# Side-chain substitutions in a minibinder against a Kurthia thiamine monophosphate synthase/TENI family protein

The target is a thiamine monophosphate synthase/TENI family protein from Kurthia. Its site comprises helices and adjoining loops toward the C-terminus, where nonpolar side chains lie among polar and charged ones.

Target sequence: MKIHVLSDGKQTNEQFVKRVMHAETEIDALHFREYERTAKELYQLIDQCLQAGFPLHKMIVHDRLDVAHAHQIQTVQVGYRSLPIPVIRVRFSEFSIIESVHSIEELHKSEADQCMLSPIFHTSCKKDAIPLAADILQTAKRPYIALGGITPHNVHLVKSERIAIRSGFWEAENGCDILKIYREMRENYEEL

Starting design, an 86-residue minibinder: DDDDDAAEAAFRALPGYSSRSRRYYRFLRKLFKLGWKIGIVDSPEQREAAMIVGELLGLSPETARDVFDLAFAQVRAAMEAAEAAQ

This is the structural model for those sequences.
Amino acid sequence: MKIHVLSDGKQTNEQFVKRVMHAETEIDALHFREYERTAKELYQLIDQCLQAGFPLHKMIVHDRLDVAHAHQIQTVQVGYRSLPIPVIRVRFSEFSIIESVHSIEELHKSEADQCMLSPIFHTSCKKDAIPLAADILQTAKRPYIALGGITPHNVHLVKSERIAIRSGFWEAENGCDILKIYREMRENYEEL
Amino acid sequence: DDDDDAAEAAFRALPGYSSRSRRYYRFLRKLFKLGWKIGIVDSPEQREAAMIVGELLGLSPETARDVFDLAFAQVRAAMEAAEAAQ
Repeated sequence: MKIHVLSDGKQTNEQFVKRVMHAETEIDALHFREYERTAKELYQLIDQCLQAGFPLHKMIVHDRLDVAHAHQIQTVQVGYRSLPIPVIRVRFSEFSIIESVHSIEELHKSEADQCMLSPIFHTSCKKDAIPLAADILQTAKRPYIALGGITPHNVHLVKSERIAIRSGFWEAENGCDILKIYREMRENYEEL
Repeated sequence: DDDDDAAEAAFRALPGYSSRSRRYYRFLRKLFKLGWKIGIVDSPEQREAAMIVGELLGLSPETARDVFDLAFAQVRAAMEAAEAAQ
């Protein structure tokens, strides 16, 4: 199982670097989803992570193609606010592109290199949300990064080998331990 | 298994005891111990996800509920006792 961690936009640079460096071995990809930061502020955060030794190849930048380019980060995520994928491929040909999608139909139509499919578990969790999400996910015909409402208690229901976590990582007492618990819960189910 | 002899005996006495219900029981005990470690204990989300696992293992809803309730009560009691002893 590959674990992606998304930033929550609520950390100081010092807090951010400390937490991700402590959990670095358990993080397969780190997403800089920092919409409230300026280009300069985001550039400085990424620079501090790099100087602390966080691997460049694990870094993904949301929307800010200019900052990704400046740090030679090769993977970006795009959504409804972002430049169209055809434009990015022509003007910024160096990027591997992850697209945010919200349905199986969008997943199948996407021209991105990878897709992030959300929400897998709706945060308002109606009684039927989990069973319906599982049925929908079985119809997927390409890989995806699963995002939305994934917890240690439900991660075993996620069919994808790739999961993304945000609040569960940043709000945990120990970010490294929480990621290990996500893996242990998945392994516990797989041994059934 | 000599650990938790009373816990194992109570589990084996449940109606619907089977190899599937034993695998479910072991899964739930680990789920609840990990949940206790991270402060997530007895949530509607945890119950819903656990019932899905019971269904996938082919357990009746009644058997899944009985195993869930027993495993949860046993882990809670063990963790509370360990905390009181410290």

All structures and effects on binding are computed, so they are plausible estimates rather than measurements. Each round makes one substitution in the binder and compares it with the baseline, the best design so far. The first baseline is the starting design, which cannot be placed reliably on the target.

## Round 1: Val53→Ile

The predicted interaction with the target suffers in the Val53→Ile variant. Isoleucine adds a methylene group to this helix 3 side chain and keeps its β-branching. Neither design has a dependable binding mode, so contacts cannot explain the result. Val53 stays.

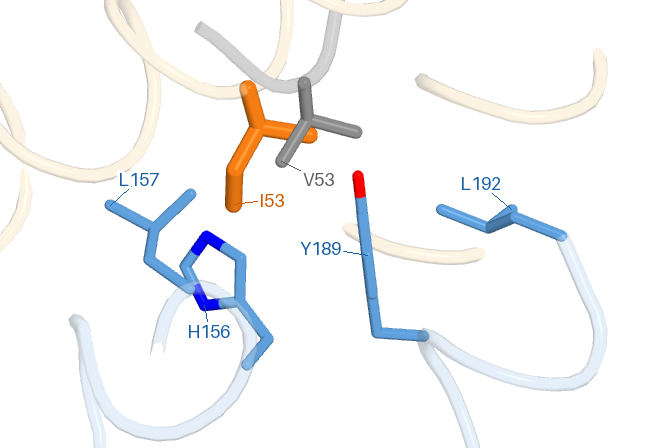
Val53→Ile, with the old side chain in gray, the new one in orange, and target His156, Leu157, Tyr189 and Leu192 in blue. Throughout, dashed lines are the polar contacts of just the one model drawn; the description keeps to bonds found in a majority of the models.

## Round 2: Leu56→Gln

The computed binding outlook for Leu56→Gln is positive. The previously unplaced binder now adopts a defined position, with Gln56 on helix 3 hydrogen bonding to target Tyr189. An amide can pair with the tyrosine hydroxyl as leucine cannot, which may help orient the helix. Gln56 enters the baseline.

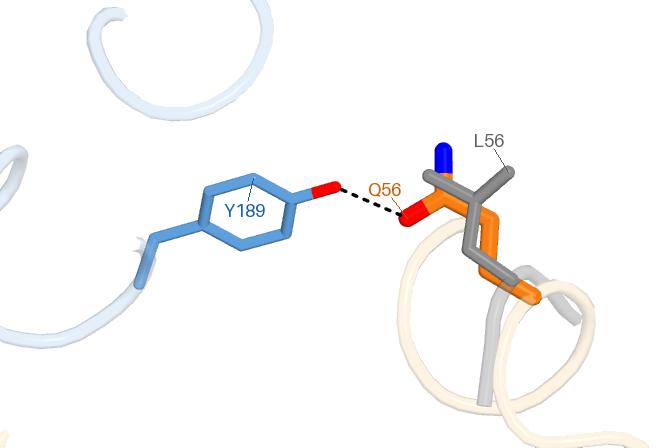
Leu56→Gln, shown with target Tyr189.

## Round 3: Leu57→Ile

Leu57→Ile undermines the modelled interaction. Leu57, on helix 3, rests against target Leu192, whereas the variant has no reliable placement. The two side chains are equal in size and similarly nonpolar, so the position of the branch probably matters. Leu57 is retained.

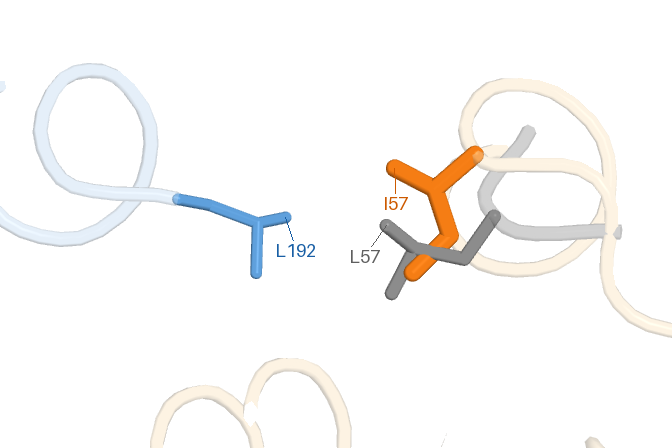
Leu57→Ile, shown with target Leu192.

## Round 4: Tyr24→Met

With Tyr24→Met in place, the binder is predicted to underperform the baseline. Tyr24, on helix 2, only grazes target Leu192, yet the binding mode becomes uncertain with methionine. So marginal a contact hardly explains the loss; the ring may instead support the binder's own fold. Tyr24 stays.

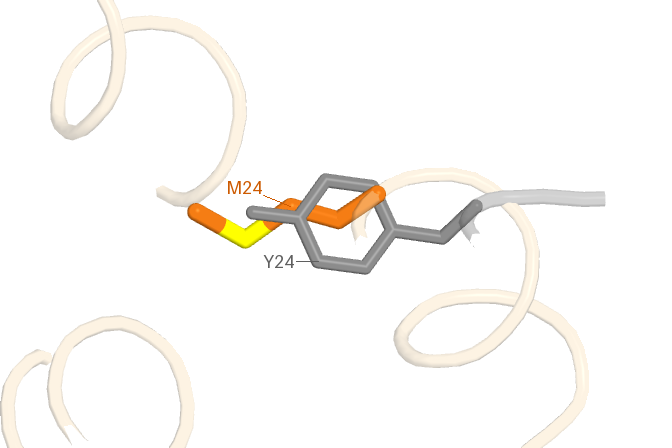
Tyr24→Met, with no target residue near enough to be drawn.

## Round 5: Gly35→Ala

For Gly35→Ala, the prediction is far better binding. Gly35, on helix 2, lightly brushes target Met185, and alanine keeps that contact while just reaching target His153. The added contact seems too small for so large a gain. Alanine favors helical structure much more than glycine does, so a steadier helix 2 is a plausible contributor. Ala35 is carried forward.

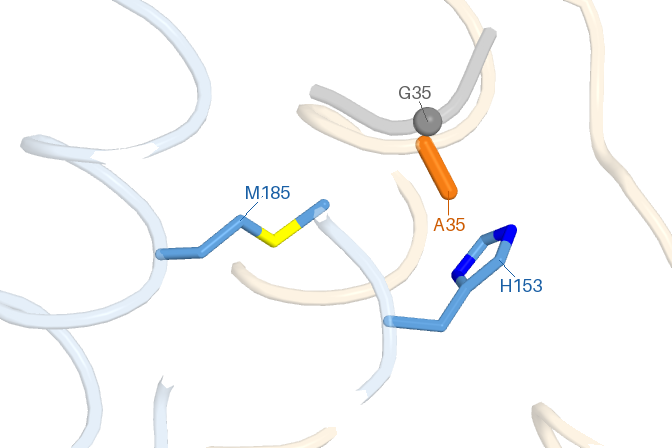
Gly35→Ala, shown with target His153 and Met185.

## Round 6: Phe27→Tyr

The modelled interaction between the target and the Phe27→Tyr variant suffers. Phe27, on helix 2, lies against target His156, Asn188, Tyr189 and Leu192, and its backbone hydrogen bonds to Asn188. Tyrosine preserves all but the His156 contact, and binder Ala49 also separates from target Asn154. The added hydroxyl may be hard to accommodate without shifting the binder. Phe27 remains.

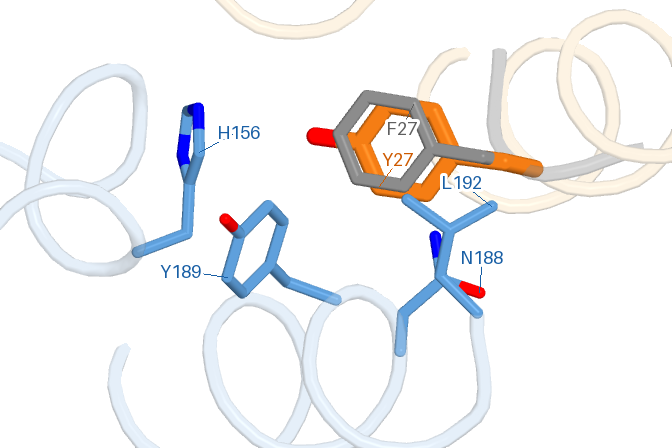
Phe27→Tyr, shown with target His156, Asn188, Tyr189 and Leu192.

## Round 7: Leu57→His

The predicted binding outlook for Leu57→His is strongly negative. Leucine's contact with target Leu192 gives way to a complex with no well-defined arrangement. A flat, polar imidazole is presumably a poor replacement in this aliphatic pairing. The baseline is unchanged.

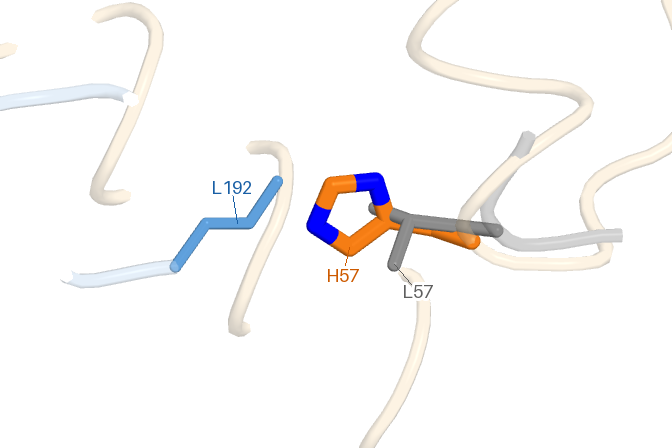
Leu57→His, with the variant laid onto the earlier design's pose beside target Leu192.

## Round 8: Leu34→Lys

Leu34→Lys severely undermines the computed interaction. Leu34, on helix 2, sits against target Glu184 and Met185, while the lysine variant cannot be positioned with confidence. Although lysine could in principle pair with the glutamate, this position appears to need nonpolar bulk against the methionine. Leu34 is kept.

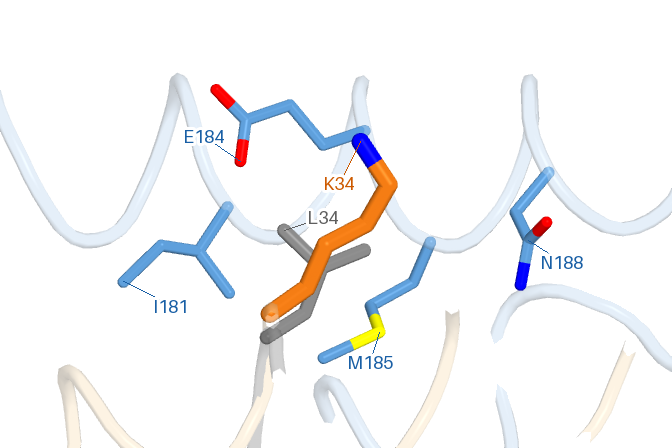
Leu34→Lys, shown with target Ile181, Glu184, Met185 and Asn188.

## Round 9: Phe27→Glu

With Phe27→Glu in place, the binder is expected to fall far short of the baseline. The phenyl ring spans target His156, Asn188, Tyr189 and Leu192, and no dependable binding mode remains with glutamate. The likely costs are the loss of aromatic surface and the partial burial of a charge. Phe27 stays.

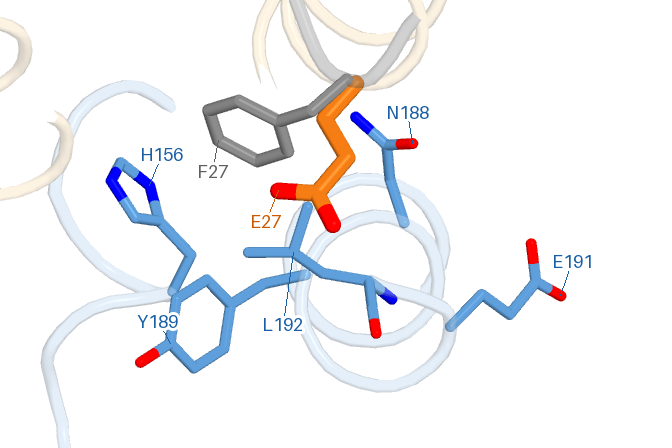
Phe27→Glu, with the variant laid onto the earlier design's pose among target His156, Asn188, Tyr189, Glu191 and Leu192.

## Round 10: Lys37→Tyr

For Lys37→Tyr, the prediction is far worse binding. Lys37, on helix 2, leans on target Ile181, presumably through its methylene chain, and the variant's placement is unresolved. A rigid ring may not fit where a flexible chain can adjust. Lys37 is retained.

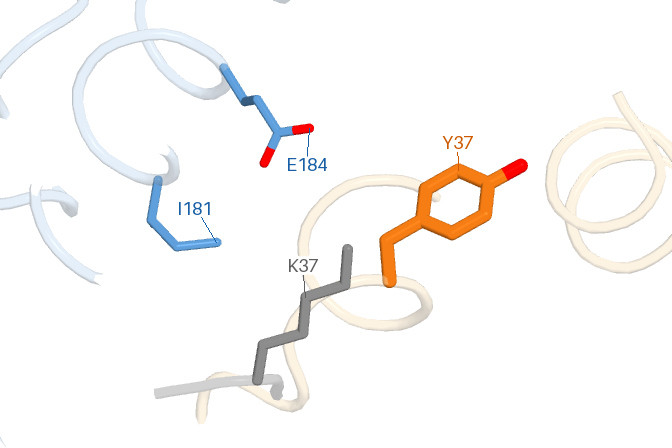
Lys37→Tyr, with the variant laid onto the earlier design's pose beside target Ile181 and Glu184.

## Round 11: Lys30→Trp

The predicted interaction suffers greatly in the Lys30→Trp variant. Lys30, on helix 2, lies along target Asn188 and forms a salt bridge with target Glu191, whereas the variant finds no settled position. Tryptophan removes the charge and adds bulk, and either change could be responsible. Lys30 stays.

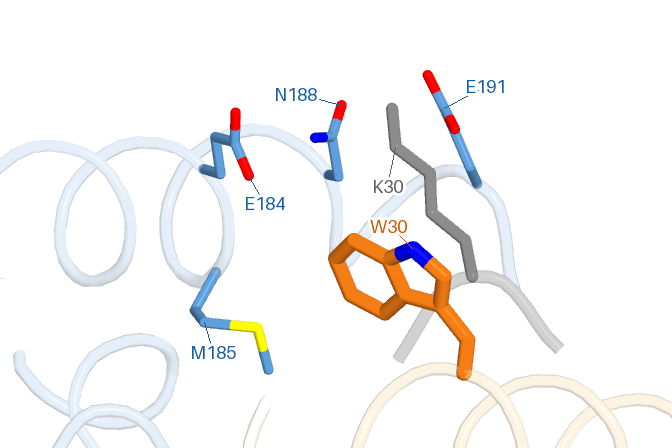
Lys30→Trp, shown with target Glu184, Met185, Asn188 and Glu191.

## Round 12: Leu31→Gln

The computed binding outlook for Leu31→Gln is strongly positive. Leu31, on helix 2, contacts target Met185. Glutamine keeps that packing and adds hydrogen bonds to the Met185 backbone and to target Asn188. Meanwhile, binder Phe27 loses its backbone hydrogen bond to Asn188, and binder Lys37 leaves target Ile181. The amide appears to satisfy polar groups that leucine cannot, outweighing those losses. Gln31 joins the baseline.

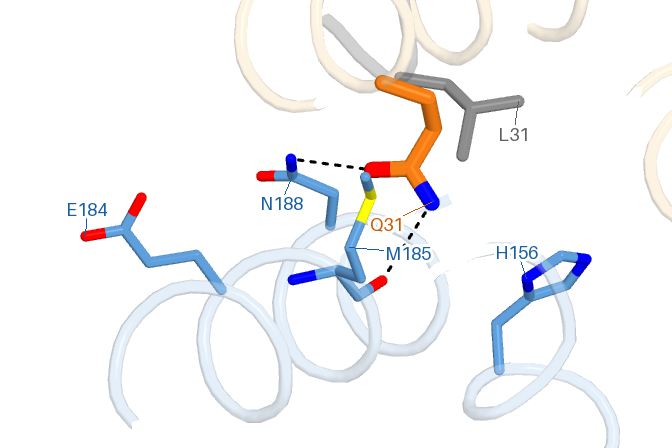
Leu31→Gln, shown with target His156, Glu184, Met185 and Asn188.

## Round 13: Leu57→Tyr

Leu57→Tyr sharply undermines the modelled interaction. Tyrosine still meets target Leu192, but contacts change elsewhere. Binder Phe27 parts from target His156, binder Ala49 no longer packs against target Asn154, and binder Gln31 loses its hydrogen bond to the target Met185 backbone.

In exchange, Phe27 regains its backbone hydrogen bond to target Asn188, Gln31 settles against the same residue, and binder Ile40 reaches target Pro152. The larger ring seems to push the whole interface into a less favorable arrangement. Leu57 is kept.

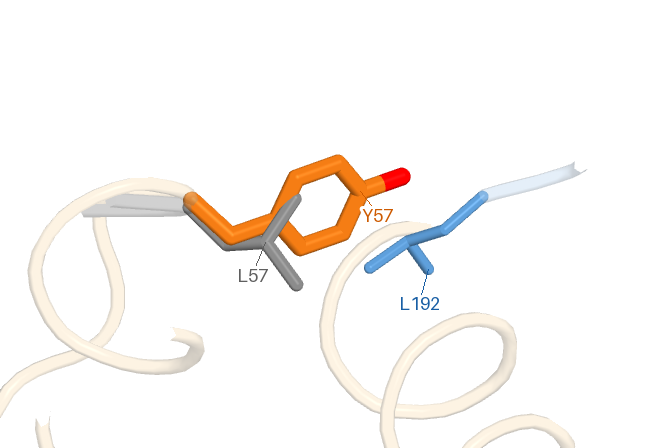
Leu57→Tyr, shown with target Leu192.

## Round 14: Phe27→Leu

With Phe27→Leu in place, the binder is predicted to trail the baseline by a wide margin. Leucine still contacts target Asn188, Tyr189 and Leu192 but misses His156, which also loses its hydrogen bond with the backbone of binder Ala49. Nonpolar character alone appears insufficient without the reach and shape of the ring. Phe27 remains.

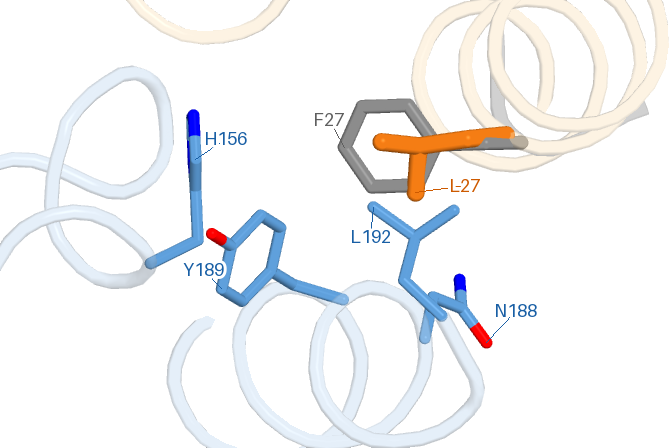
Phe27→Leu, shown with target His156, Asn188, Tyr189 and Leu192.

## Round 15: Phe27→Met

For Phe27→Met, the prediction is far worse binding. Met27 makes a backbone hydrogen bond to target Asn188, but of the ring's packing partners it keeps only Leu192. The hydrogen bonds from binder Gln31 to target Asn188 and from binder Ala49 to target His156 disappear, while binder Glu45 gains a contact with target His153. A flexible chain probably cannot fill this space as the phenyl ring does. Phe27 stays.

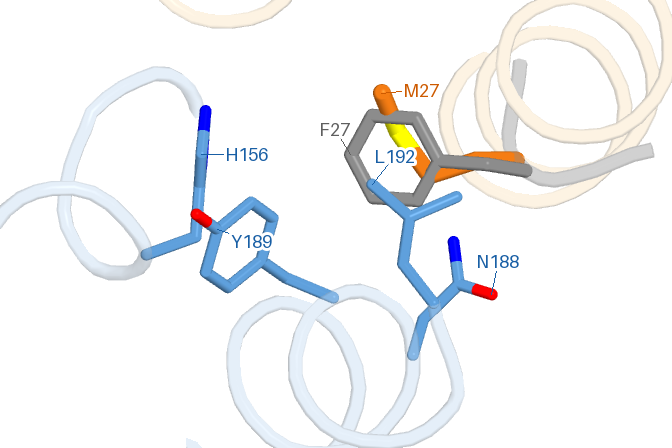
Phe27→Met, shown with target His156, Asn188, Tyr189 and Leu192.

## Final design: Leu31→Gln, Gly35→Ala and Leu56→Gln

The best design overall is the one from round 12, which carries these three substitutions. It has a confidently modelled interface and is predicted to bind far better than the starting design.

Final sequence: DDDDDAAEAAFRALPGYSSRSRRYYRFLRKQFKLAWKIGIVDSPEQREAAMIVGEQLGLSPETARDVFDLAFAQVRAAMEAAEAAQ

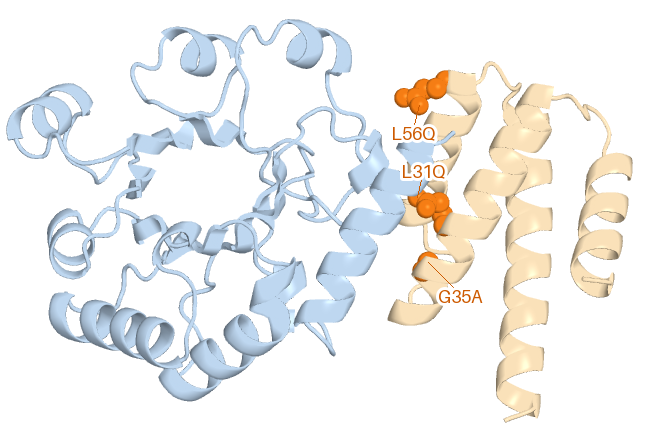
The whole final complex, with the target in pale blue, the binder in pale orange, and the side chains that differ from the start (Gln31, Ala35 and Gln56) as orange spheres.

## What the target wants from a binder

The modelled interface rests mainly on binder helices 2 and 3. On helix 2, the predictions favor phenylalanine at position 27, bridging target His156 and the Asn188, Tyr189 and Leu192 cluster. They also favor lysine at 30 opposite target Glu191, leucine at 34 against target Met185, and alanine over glycine at 35. On helix 3, they favor leucine at 57 against target Leu192. At positions 31 and 56, glutamine is preferred to leucine, apparently because its amide finds hydrogen bond partners: the target's Met185 backbone and Asn188 for the former, and Tyr189 for the latter.

Other binder positions contribute contacts, although their preferences are untested. Arg23 hydrogen bonds to the backbone of target Leu192, and Ile38 covers target Pro152, Ile178 and Ile181. Binder Ile40 and Gln46 meet target His153, binder Ala49 engages target Asn154 and His156, and binder Ile52 rests on target Leu157.

The predictions disfavor charge at nonpolar binder positions (Glu27, Lys34), aromatic rings in place of Lys30, Lys37 or Leu57, and methionine in place of Tyr24 or Phe27. Even the conservative changes Phe27→Tyr, Phe27→Leu, Val53→Ile and Leu57→Ile lower expected binding. Overall, the predictions favor closely fitted nonpolar side chains on well-formed helices, with amides where the target offers a hydrogen bond.